# A nanobody against a rhodanese domain-containing protein

The starting design is a nanobody modelled against helices and adjoining loops of a rhodanese domain-containing protein from Obtectomera.

Target sequence: MSILRTIIRKYSKMADPARVVKFYDMLKYIHEPTKVIIDVRNPDEFKEGNIPTSKNIPVGVIREALSMTEEVFKKTYLNEKPLESAEIIFYCKSGKRATVALEHALELGYSKSKVYIGSYDDWSTH

Starting nanobody: EVQLQASGGGLVQPGGSLRLSCAASGIIFSKFLNSWYRQAPGKQREVVATISRKGTIYYQDSVEGRFTISRDMAKNTVYLQMNSLKPEDTAVYFCNAIPVGGRGGDYWGQGTQVTVSS

Residues are numbered sequentially along each chain, not by an antibody scheme. Of the binder's three variable loops, CDR2 spans the target's Phe23–Lys28 stretch and its C-terminus, Ser124–His126. CDR1 meets target Trp123, while CDR3 reaches Lys47, Glu48, Pro52 and Ser124. The binder's framework Val47 rests on target His31.

All structures and outcomes here are computational predictions, untested by experiment. Each trial mutates the parent, the best binder so far.

## CDR2 and CDR3

Trial 1 combines Arg53→Thr and Arg103→Pro. Arg53 hydrogen-bonds to the target backbone from Ser124 to His126, and Arg103 lies against target Lys47 and Glu48. The pair is predicted to be harmless but no improvement, so the parent stays. Thr53 keeps hold of target His126 and Pro103 meets Glu48, suggesting that the arginines' other contacts are dispensable here.

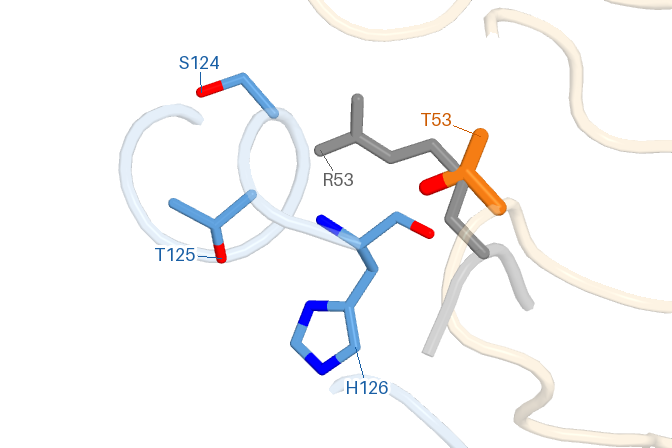
Arg53→Thr, with the old side chain gray, the new one orange and target Ser124, Thr125 and His126 blue. Here and below, any dashes link polar atoms that lie close in one sampled model; the text goes by what most predictions agree on, which may be fewer bonds.

Trial 2 makes Gly101→Thr, where the glycine grazes target Tyr120 and Ser124. The variant is predicted to bind better and becomes the parent. Thr101 only brushes target Gly49 and Tyr120, and binder Val100 loses its contact with Ser124, so the contacts do not explain the gain.

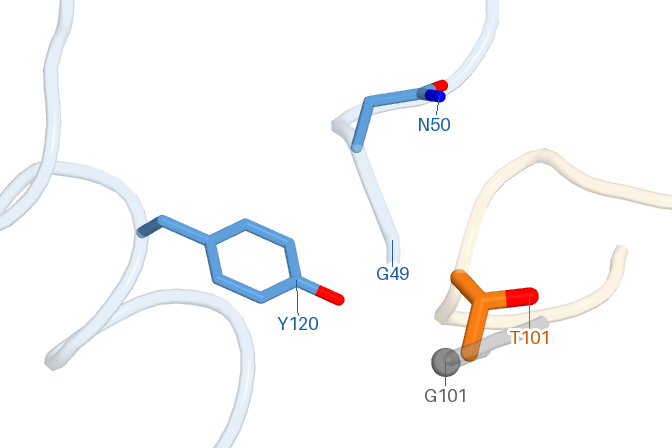
Gly101→Thr, with the designs overlaid, near target Gly49, Asn50 and Tyr120.

In trial 3, Tyr58→Asp replaces a ring lying on target Leu27 and Lys28. This is expected to be a far weaker binder and is discarded. It cannot be placed reliably on the target. This particular parent may depend on packing that a short, charged side chain cannot supply.

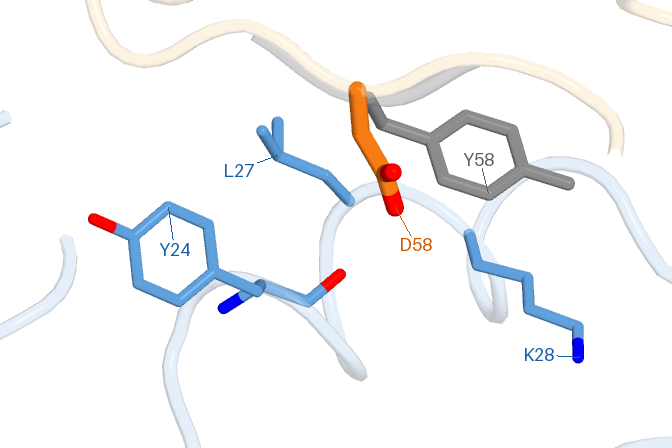
Tyr58→Asp, with the designs overlaid, near target Tyr24, Leu27 and Lys28.

## Around target Phe23 and Pro52

Trial 4 pairs Ser52→Leu with Ile98→Lys. The serine touches target Phe23 and His126, and the isoleucine touches target Pro52. Predicted to bind far better, this design becomes the parent.

Binder Leu52 now fits among target Phe23, Leu27, Trp123 and His126, while Lys98 stays on Pro52. The nanobody shifts: its Leu33 gains target Ile30 and Pro52, and its Lys54 takes over the bond to Ser124 from Arg53, which also largely releases His126. Burying leucine in a mostly hydrophobic pocket plausibly helps, although the two mutations' contributions cannot be separated.

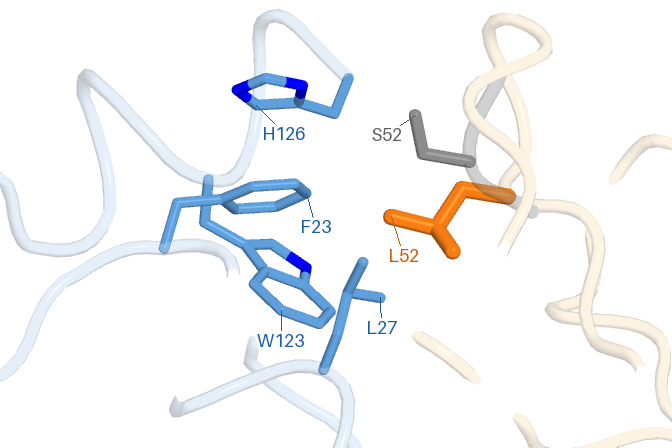
Ser52→Leu among target Phe23, Leu27, Trp123 and His126.

Trial 5, Leu52→Tyr, replaces the leucine in that pocket. The mutation is predicted to be very harmful, and leucine stays. No dependable binding arrangement emerges, probably because the rigid ring is too large for the space.

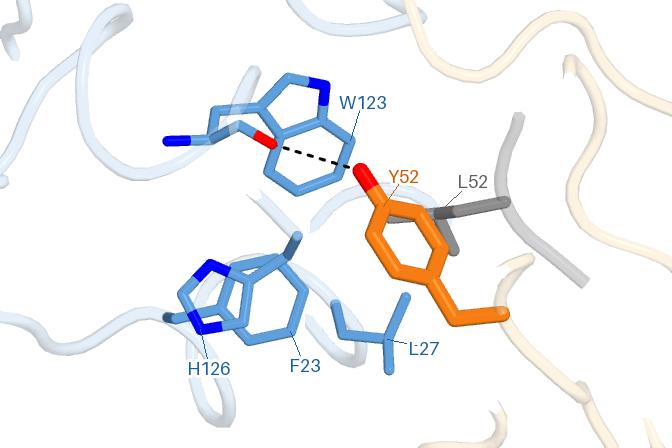
Leu52→Tyr beside target Phe23, Leu27, Trp123 and His126.

Trial 6 makes Lys98→Phe at the contact with target Pro52. The variant is far inferior by the score and is dropped, its placement uncertain. Aromatic rings often stack well on proline, but this site may suit a flexible chain with a polar tip.

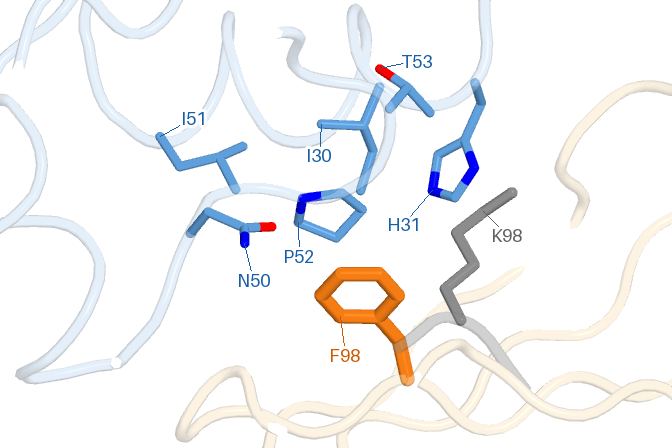
Lys98→Phe near target Ile30, His31 and Asn50–Thr53.

## CDR1 together with CDR3

Trial 7 combines Leu33→Met and Thr101→Ser. Leu33 rests on target Ile30 and Pro52, and Thr101 now touches Glu48. The pair is predicted to bind far worse and is not kept. Both changes are chemically modest, and without a trustworthy complex the cause remains unclear.

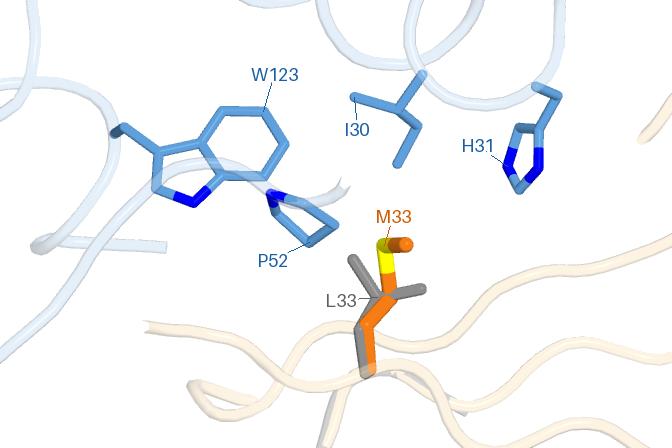
Leu33→Met, with the designs overlaid, near target Ile30, His31, Pro52 and Trp123.

Trial 8 applies Leu33→His at the same Ile30 and Pro52 contact, along with Gly102→Asp, where the glycine's backbone bonds to target Lys47 and Asn50. A far weaker binder is expected, so the parent stands. The nanobody sits differently, with His33 bonding to the backbone of target His126 and Asp102 touching Tyr120. Either mutation could have disrupted the earlier arrangement.

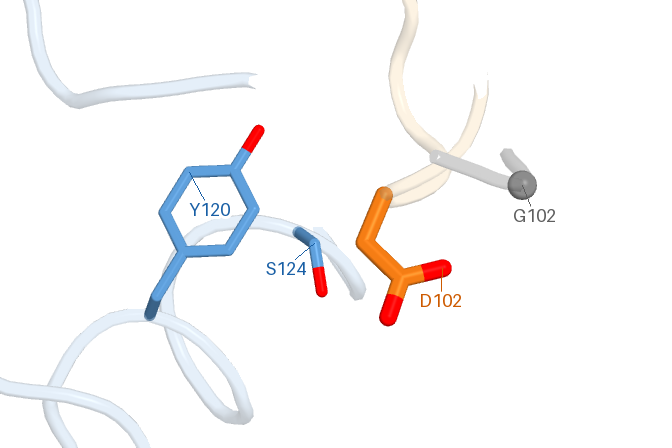
Gly102→Asp, with the designs overlaid, near target Tyr120 and Ser124.

Trial 9 makes Leu33→Tyr, Lys98→Phe and Pro99→Ile. All three old residues border target Pro52, though Pro99 only skims it and Asn50. The combination is predicted to be very harmful and is set aside. Its position on the target is unresolved; added bulk may crowd this patch, and Phe98 was already unfavorable alone.

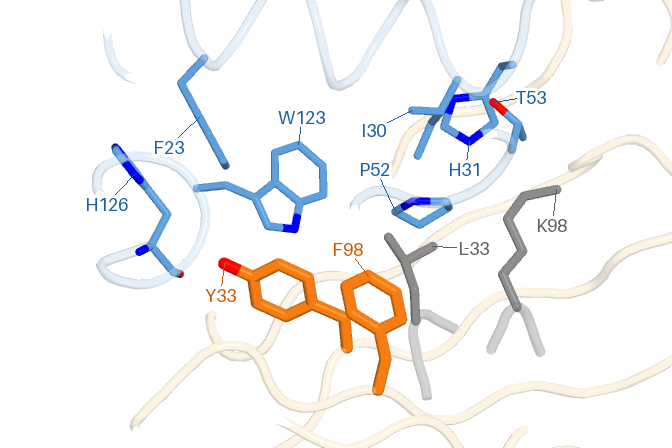
Leu33→Tyr and Lys98→Phe near target Ile30, His31, Pro52 and Trp123.

## Target His31 and the C-terminus

Trial 10 pairs Thr50→Phe with Tyr58→Phe. Binder Thr50 touches and hydrogen-bonds to target His31, while Tyr58 covers Leu27 and Lys28. By the score, the result is far inferior, and the parent remains. No clear binding mode appears. Trading threonine's hydroxyl for a bulky ring is a plausible cause, though the tyrosine's hydroxyl is lost too.

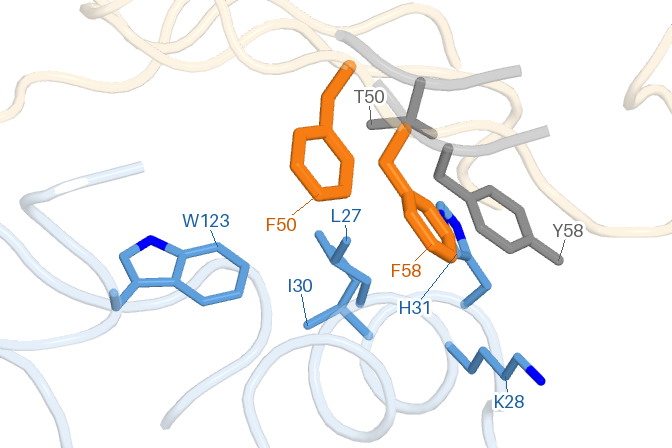
Thr50→Phe and Tyr58→Phe near target Leu27, Lys28, Ile30, His31 and Trp123.

In trial 11, Arg53→Tyr accompanies Lys54→Tyr. Arg53 now only grazes target His126, whereas Lys54 lies along Thr125 and His126 and bonds to the backbone of Ser124 and His126. The variant is predicted to bind far worse and is rejected. It has no reliable placement, and losing the more engaged lysine may be the greater cost.

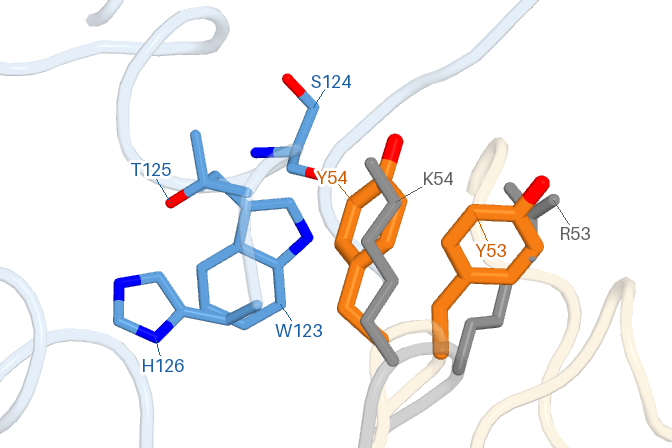
Arg53→Tyr and Lys54→Tyr, with the designs overlaid, near target Trp123–His126.

## Around target Trp123

Trial 12 combines Leu33→Gln and Arg103→Pro. Leu33 contacts target Ile30 and Pro52; Arg103 now touches Phe46 and hydrogen-bonds to Asn56. This design is expected to be a stronger binder and becomes the parent.

Gln33 lies against target Trp123 and hydrogen-bonds to it, while Pro103 makes no lasting contact. As the nanobody shifts, its Arg53 regains the bond to target Ser124, Lys54 switches its bond to Thr125, and Tyr58 reaches His31. Binder Tyr37 and Thr56 lose contacts with His31 and Phe23, respectively. Glutamine's amide can accept a hydrogen bond from tryptophan's ring NH, which may explain the gain, though proline could contribute.

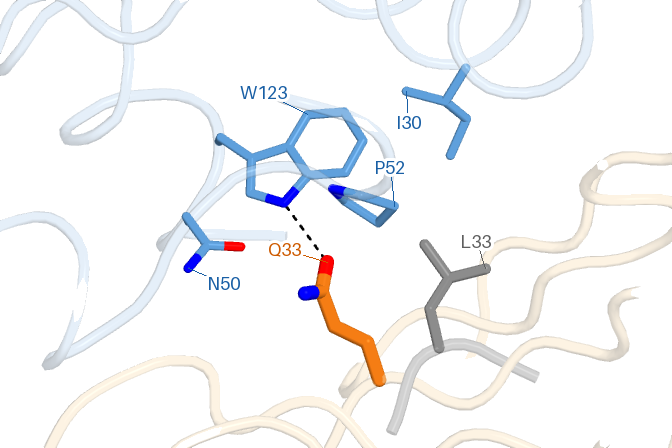
Leu33→Gln near target Ile30, Asn50, Pro52 and Trp123.

Trial 13 makes Gln33→Leu, Lys54→Thr and Thr56→Trp. Gln33 bonds to target Trp123, Lys54 holds Thr125 and His126, and Thr56 brushes Leu27. Together they are predicted to be very harmful, and none is kept. The complex is poorly defined, perhaps because two polar anchors disappear as a large ring arrives.

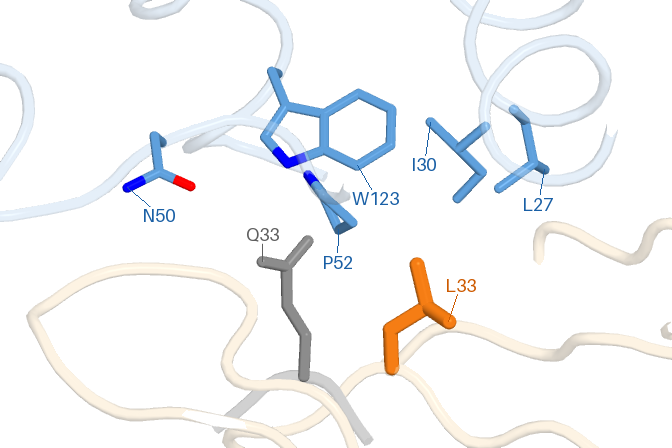
Gln33→Leu near target Leu27, Ile30, Asn50, Pro52 and Trp123.

Trial 14, Leu52→Gln, changes the residue enclosed by target Phe23, Leu27, Trp123 and His126. The variant is predicted to bind far worse, so leucine stays. No convincing fit is found. Glutamine is close to leucine in size, which suggests that the pocket disfavors its polarity.

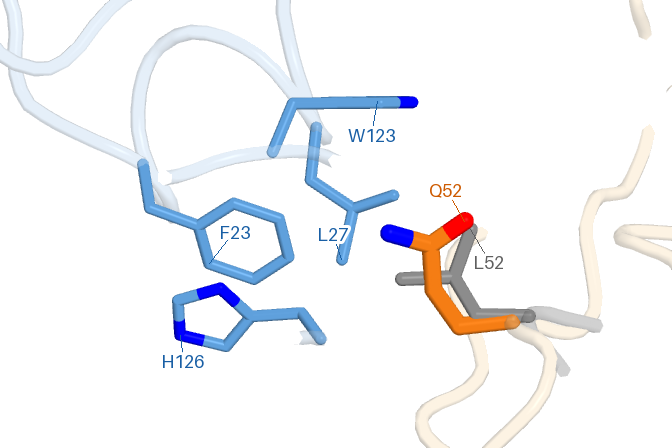
Leu52→Gln among target Phe23, Leu27, Trp123 and His126.

## Target Leu27–His31 and Glu48–Pro52

Trial 15 pairs Thr50→Ser with Lys98→Thr. Binder Thr50 bonds to target His31, while Lys98 bonds to target Asn50 and rests on Pro52. The design is far inferior by the score and is dropped. Ser50 keeps its bond, but Thr98 scarcely reaches Asn50 and leaves Pro52. Binder Gln60 loses a bond to His31, although Gln33 and Pro99 gain bonds to target Asn50 and Tyr120, respectively. Shortening residue 98 seems the likelier cause, but it is not isolated.

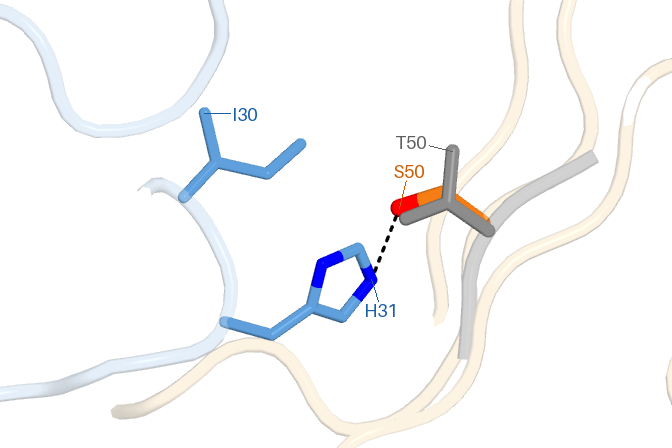
Thr50→Ser beside target Ile30 and His31.

Trial 16 makes Tyr58→Asp, Val100→Thr and Gly102→Ala. Tyr58 covers target Leu27, Lys28 and His31. Val100 touches Ser124 and bonds through its backbone to Tyr120, and Gly102 shares a backbone bond with Glu48. The set is predicted to be helpful and is carried forward.

Thr100 and Ala102 preserve those contacts, while Asp58 touches Leu27 and bonds through its backbone to His31. Binder Gln33 and Thr50 add bonds to target Asn50 and His31, respectively, and Val47 reaches target Thr53. Asp58 was strongly disfavored in trial 3, so the anchors acquired since, or the accompanying mutations, may make the ring dispensable.

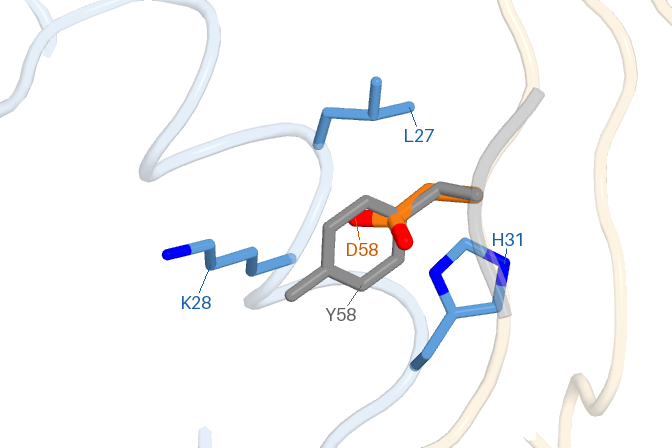
Tyr58→Asp beside target Leu27, Lys28 and His31.

## The whole interface

The best design comes from trial 16 and is predicted to bind far better than the start, with a confidently modelled interface. It carries Leu33→Gln, Ser52→Leu, Tyr58→Asp, Ile98→Lys, Val100→Thr, Gly101→Thr, Gly102→Ala and Arg103→Pro.

Final nanobody: EVQLQASGGGLVQPGGSLRLSCAASGIIFSKFQNSWYRQAPGKQREVVATILRKGTIDYQDSVEGRFTISRDMAKNTVYLQMNSLKPEDTAVYFCNAKPTTAPGGDYWGQGTQVTVSS

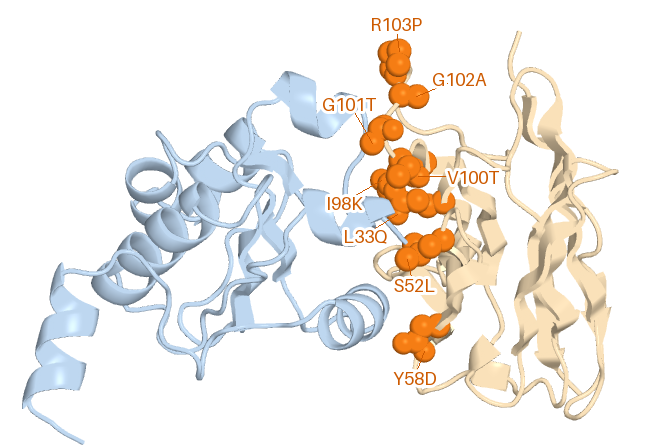
The final complex, with the target pale blue, the binder pale orange and side chains that differ from the start as orange spheres.

The predictions favor a medium-sized hydrophobic side chain at binder position 52, with leucine filling the pocket of target Phe23, Leu27, Trp123 and His126. Around it they favor residues that offer hydrogen bonds: binder Gln33 to target Trp123 and Asn50, Thr50 to His31, and Lys54 to the C-terminal backbone. Position 98 appears to need a long, flexible side chain that lies on target Pro52 and reaches Asn50. Binder positions 100 and 102 bond through their backbones, and the need for a ring at 58 depends on context.

The clearest things to avoid are tyrosine or glutamine at binder position 52 and phenylalanine at 98. Aromatic residues at 33, 50, 53, 54 and 56 also appear in designs predicted to bind far worse, though always alongside other mutations.